The starting design is a helical minibinder of 91 residues, and the modelling finds no convincing way to seat it on its target, the thiamine biosynthesis protein ThiS from a Gammaproteobacteria bacterium. Every structure here is a computed model, and every binding outcome is a prediction rather than a measurement.

Target sequence: MVLVEFTPNLEKHLACPTQEVEGSSVREVLQACCEQNPELRSYILDDQNRIRKHIAVFVDGVIITDKIQQSDKVKDKSVVYVAQALSGG

Starting binder sequence: SLSPSEERRALERLFEAFLRLLEEHGLSDYFEENPDLSAEEIKEALNEEIFEEFRELAEEYLDEDDEDYVQFLYDVFIIELWLRLRRRRAQ

Predicted complex (target, then binder):
């Protein structure tokens, strides 16, 4: 299981709590989160399923390298953090 | 395809410069000694002078002067620092 956390603004606005999902890549993890919270998709992904320019995704404290396909690997007990600007929301 | 790898490398260099900026202000030791700070509390500890110095670094490393985007990068780097401190605390 991979732990997924969101910035406080995302967590409150979308009712998207810290959750555990299955997945071996960031793409699989984010897809699982979006299946549970469909409104999340429009906030973090564009129409081509790329991470939006002002969204940052981290794996174990390190920003991902592939915003287009999110191919970065995750492992059991990894922590994925999804952030948008602290002041902008 | 992904945004240019050149932008990513410049962002990595900017993050390293941000960490050096914090060290020069004595904040690196403070944050390591206070690992329970939230990302917002870390941001509050960074005064306006540190943000203005960061703007200068963003201009130097990325030729970036869009204030909204510079503010976004600043927040992202604060979150990245916070996540790294959290990871060290959990060890």
């Amino acid at each position: 299981m991979v732990l997924v956390e969101f910035t406080p603004n995302l967590e409150k606005h979308l009712a998207c709590p810290t959750q555990e999902v299955e997945g071996s890549s960031v793409r699989e993890v984010l897809q699982a989160c979006c299946e549970q919270n469909p409104e999340l998709r429009s906030y973090i992904l564009d129409d081509q399923n790329r991470i939006r320019k002002h969204i940052a995704v981290f794996v174990d404290g390190v920003i991902i390298t592939d915003k287009i396909q999110q191919s970065d690997k995750v492992k059991d007990k990894s922590v994925v953090y999804v952030a948008q600007a602290l002041s902008g929301g | 395809s992904l945004s240019p790898s050149e932008e990513r490398r410049a962002l990595e260099r900017l993050f390293e410069a941000f960490l050096r900026l914090l060290e020069e202000h004595g904040l690196s030791d403070y944050f390591e000694e206070n690992p329970d700070l939230s990302a917002e509390e870390i941001k509050e500890a960074l005064n306006e002078e540190i943000f203005e110095e960061f703007r200068e670094l963003a201009e130097e490393y990325l030729d970036e002067d869009d204030e909204d985007y510079v503010q976004f990068l600043y927040d992202v780097f604060i979150i990245e620092l916070w996540l790294r401190l959290r990871r060290r605390r959990a060890q």

What does E80Q, in the binder's fifth helix, do in the first round?

Result: Predicted affinity increases greatly, and this variant becomes the current lead. The binder now takes a defined position, with its Q80 hydrogen bonded to the backbone of target I63. Glutamine keeps the reach of glutamate but replaces the charge with an amide that can both donate and accept hydrogen bonds, which probably suits this stretch of target backbone.

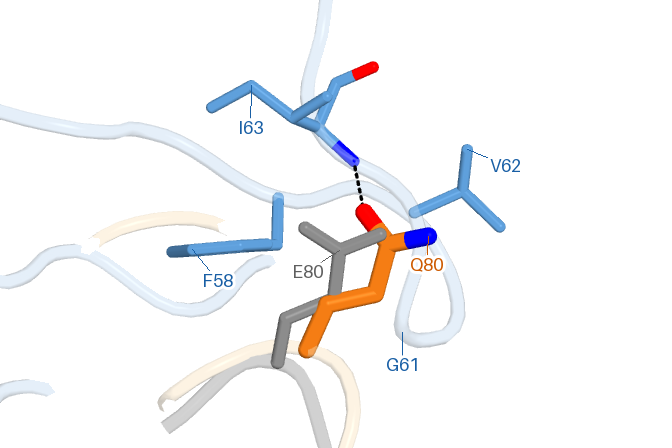
E80Q is shown with the old side chain in gray, the new one in orange, and target F58, G61, V62 and I63 in blue. These views use one predicted model apiece and draw its polar contacts as dashes; the text goes by what most predictions agree on, which may be fewer bonds.

How does the current lead respond to E7S in the first helix?

Result: Computed binding stays about level, and the substitution is not kept. Binder E7 only grazes target T65, and the shorter serine has no lasting contact, so the glutamate seems to contribute little.

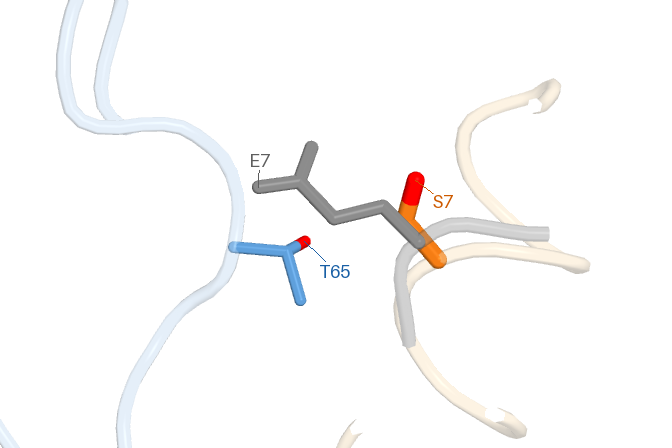
E7S is shown beside target T65.

What happens with A39L in the third helix?

Result: Computed binding goes down, so alanine stays. Binder A39 rests against target L86, whereas leucine merely brushes target Y81. Binder E40 and I79 also lose their contacts with L86, which suggests that the larger side chain disturbs the fit around that residue.

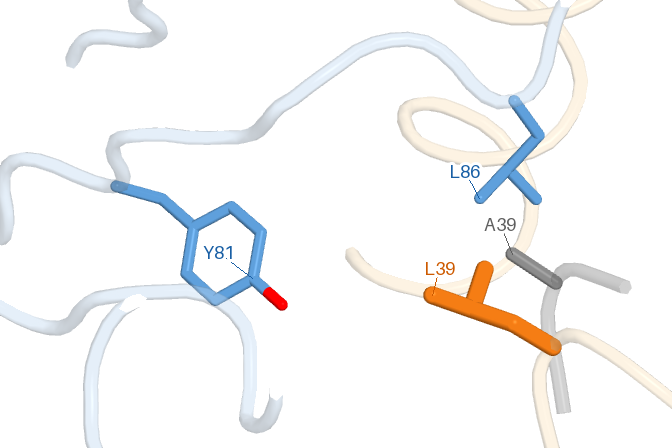
A39L is shown with target Y81 and L86.

What about A39G/R86H, which alters the third and fifth helices together?

Result: Predicted affinity decreases sharply, and both substitutions are dropped. In the current lead, binder A39 meets target L86 and binder R86 forms a salt bridge with target E5, but the variant cannot be placed reliably. Glycine removes a methyl group and tends to loosen helices, while histidine is shorter than arginine and mostly uncharged. Either or both could be responsible.

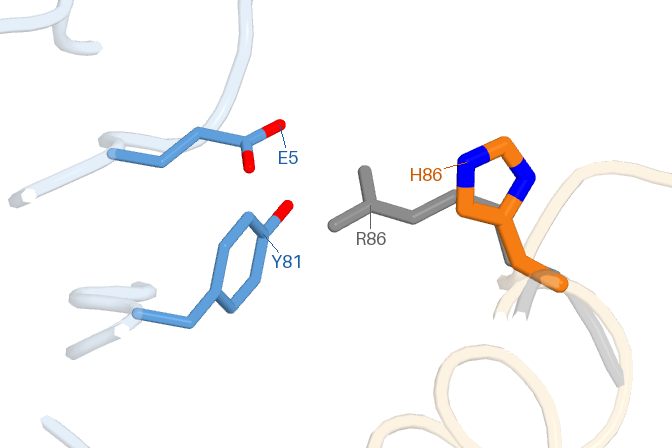
R86H is laid onto the earlier design's pose, with target E5 and Y81.

How does F77Y in the fifth helix fare?

Result: Predicted affinity decreases, and phenylalanine is retained. Neither ring has a persistent contact with the target, so the contacts do not explain the loss. The added hydroxyl may disturb the binder's own packing.

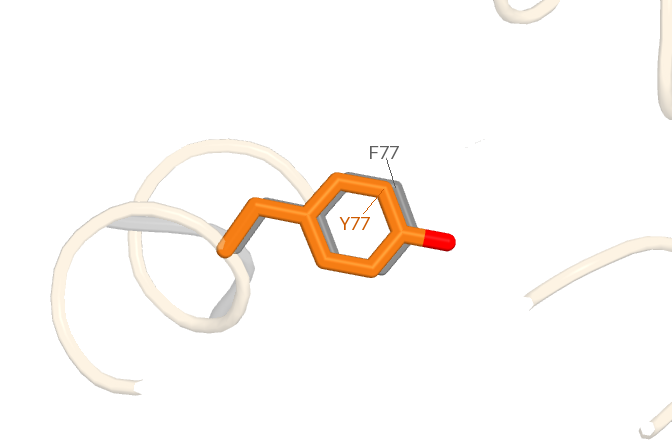
F77Y is shown, with no target residue near enough to draw.

What comes of P4L, near the start of the first helix?

Result: Computed binding goes up, and P4L joins E80Q in the current lead. Proline has no steady partner, but leucine lies against target D66. Elsewhere, binder Q80 gains packing against target F58 and G61. The longer side chain may provide an extra point of support that helps the fifth helix settle.

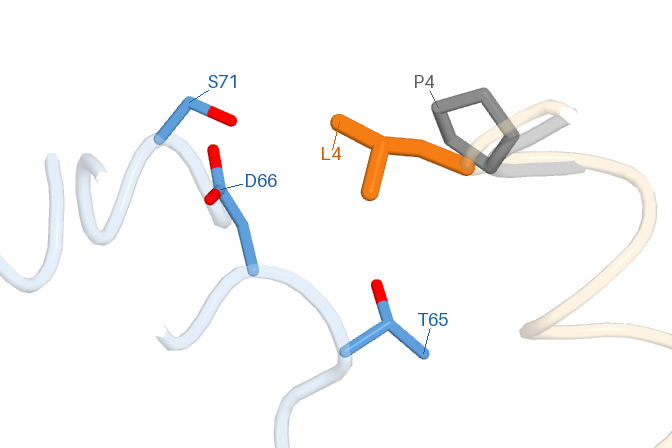
P4L is shown with target T65, D66 and S71.

What is the effect of Q80M?

Result: Computed binding goes down steeply, so glutamine stays. Binder Q80 fits against target F58, G61 and V62 while hydrogen bonding to the I63 backbone. Methionine keeps only the F58 contact, and binder E40 loses touch with target L86. Methionine is similar in size but has no amide, so filling the space is apparently not enough.

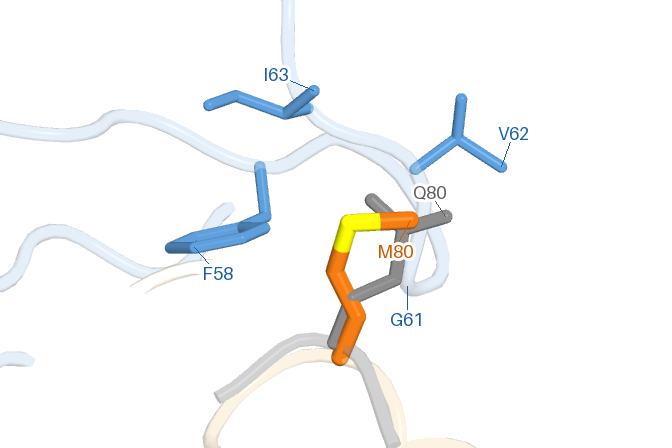
Q80M is shown with target F58, G61, V62 and I63.

And L83R, one turn further along the fifth helix?

Result: There is a large decrease in predicted affinity, and leucine is kept. Binder L83 nestles among target F58, G61 and Y81, whereas the arginine variant has no dependable docking arrangement. A nonpolar side chain suits those aromatic rings, and burying a long, charged one there is probably costly.

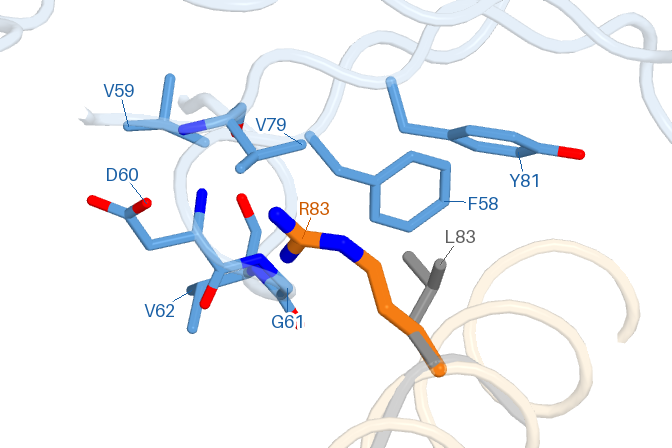
L83R is laid onto the earlier design's pose, among target residues including F58, G61 and Y81.

What follows from R89A, near the binder's C terminus?

Result: Predicted affinity is essentially unchanged, and the current lead stands. Neither arginine nor alanine engages the target in a sustained way, consistent with this end of the fifth helix lying outside the interface.

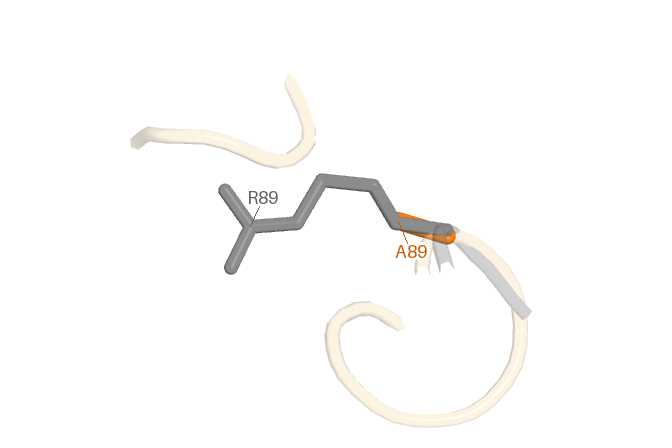
R89A is shown, with no target residue within drawing range.

What does E7R do in the first helix?

Result: Predicted affinity increases, and E7R is carried forward. Arginine, like glutamate, only skims target T65, so the contacts offer no explanation. Since serine made little difference here, simply removing the negative charge seems insufficient. A positive charge may help through longer-range attraction to an acidic target residue such as D66.

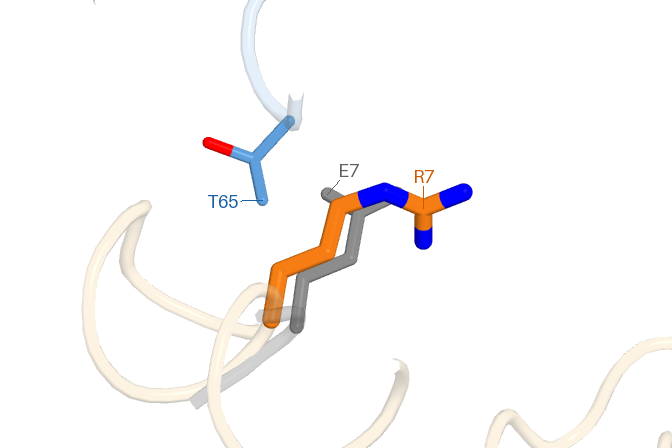
E7R is shown next to target T65.

How does the round with R84Q in the fifth helix turn out?

Result: Computed binding holds about steady, and the substitution is not adopted. Binder R84 has no regular partner, while glutamine hydrogen bonds to the backbone of target G61. Binder R87 also gains packing and a salt bridge with target D60. These polar contacts may do little more than repay the cost of displacing water.

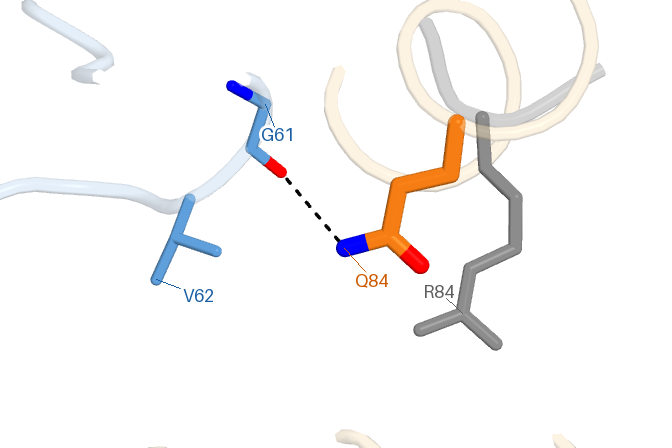
R84Q is shown with target G61 and V62.

What happens when the third helix takes E40A?

Result: Predicted affinity remains much the same, so glutamate stays. Alanine gives up the contact that binder E40 makes with target L86, while binder R87 gains a hydrogen bond to the backbone of target D60. Either the E40 contact matters little or the two changes offset each other.

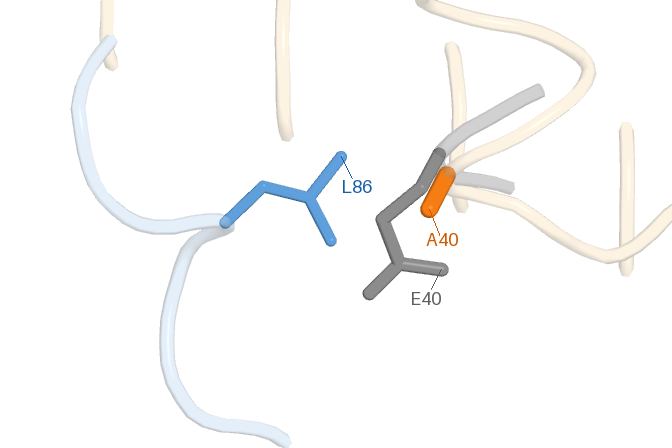
E40A is shown beside target L86.

How does Q80R compare with the current lead?

Result: Predicted affinity decreases greatly, and the substitution is discarded. Binder Q80 lies against target F58, G61 and V62 and bonds to the I63 backbone, but with arginine the complex has no well-defined arrangement. Arginine can donate hydrogen bonds, yet its length and charge probably fit this site poorly.

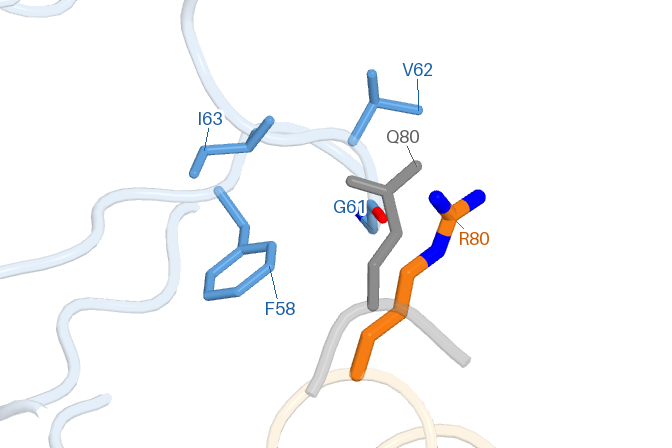
Q80R is shown with target F58, G61, V62 and I63.

What about L2M/V76A, in the N-terminal loop and the fifth helix?

Result: Computed binding goes up, and both substitutions enter the current lead. Binder position 2 makes no lasting contact before or after. Binder V76 presses against target F58 and I63, whereas alanine only lightly touches those two and A56. Binder R87 also gains a hydrogen bond to the backbone of target D60. A smaller, helix-favoring residue may let the helix sit more comfortably, but this round cannot assign the gain to either substitution.

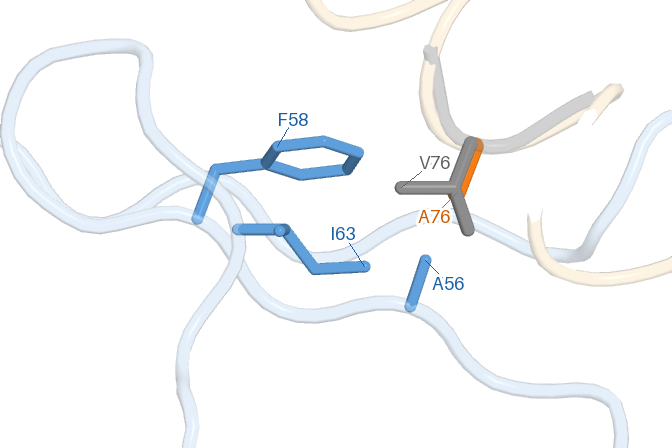
V76A is shown with target A56, F58 and I63.

What is the effect of D63K, in the binder loop before the fifth helix?

Result: Computed binding hardly moves, and aspartate is retained. Neither side chain holds a contact with the target, which probably explains why reversing the charge is tolerated.

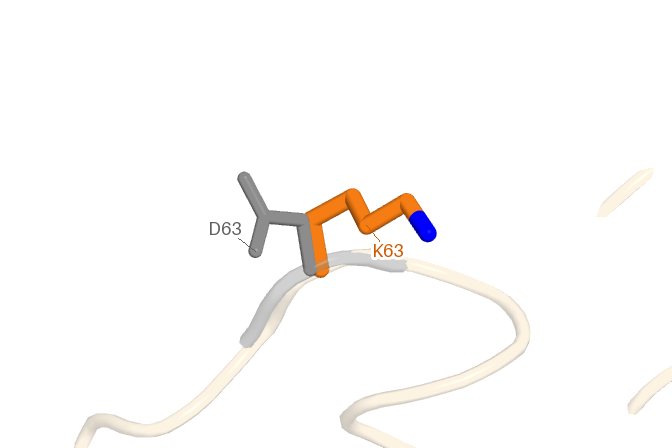
D63K is shown, with no target residue close enough to appear.

How does F72M/Q80K, a pair within the fifth helix, fare?

Result: Computed binding goes down by a wide margin, and neither substitution is kept. In the current lead, binder F72 covers target H54, I55 and A56, while Q80 retains its packing and its bond to the target I63 backbone. The variant finds no reliable position. It trades a flat ring for a flexible chain and an amide for a charge. The other results at position 80 make lysine a likely cause, but the effect of F72M alone is unknown.

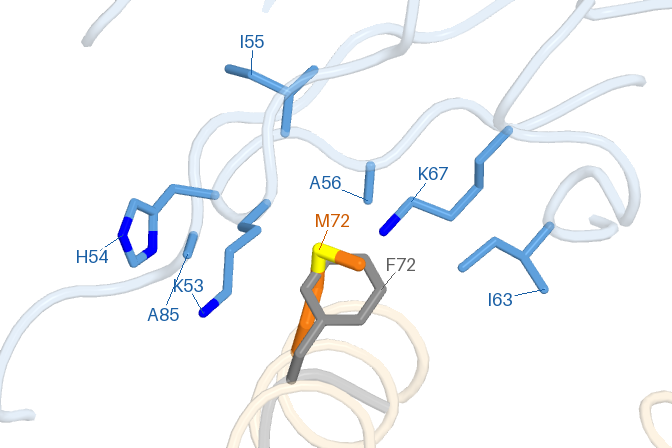
F72M is shown with target residues including H54, I55 and A56.

The best design overall carries L2M/P4L/E7R/V76A/E80Q. Its predicted affinity is far above that of the starting design, and its interface is modelled with confidence.

Final binder sequence: SMSLSERRRALERLFEAFLRLLEEHGLSDYFEENPDLSAEEIKEALNEEIFEEFRELAEEYLDEDDEDYVQFLYDAFIIQLWLRLRRRRAQ

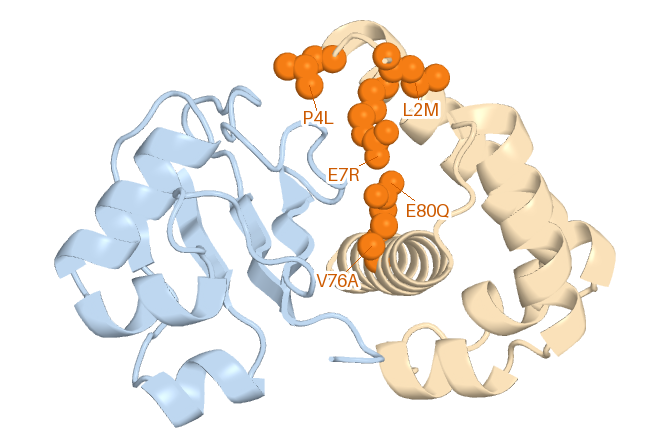
The final complex is shown with the target in pale blue, the binder in pale orange, and the side chains that differ from the start as orange spheres.

What, then, does this target want from a binder?

The predictions favor a helix laid across the target's strands around F58 and Y81 and the adjoining loop. The clearest preference is for glutamine at binder position 80, where a neutral amide reaches the backbone of target I63. Around it, the favored surface is nonpolar, with binder L83 and I79 on target F58 and Y81, binder W82 on Y81, and binder F72 over target H54 to A56. Of these nonpolar residues, only L83 is tested on its own.

Target L86 is surrounded by binder A39, E40, K43, D75, I78 and I79, with small alanine preferred to leucine at 39. At the edges, binder D68 and R86 form salt bridges with target K53 and E5, respectively, and binder R87 bonds to the backbone of target D60. In the first helix, the predictions favor leucine at 4 and arginine at 7, which join binder R8 against the target loop around T65. Alanine at 76 is favored in combination with methionine at 2.

The models argue against glutamate, methionine or arginine at binder position 80, arginine at 83, extra bulk at 39 and tyrosine at 77, as well as the pairs A39G/R86H and F72M/Q80K. The substitutions tried at binder positions 40, 63, 84 and 89 leave predicted affinity about the same, so those sites appear to allow more freedom.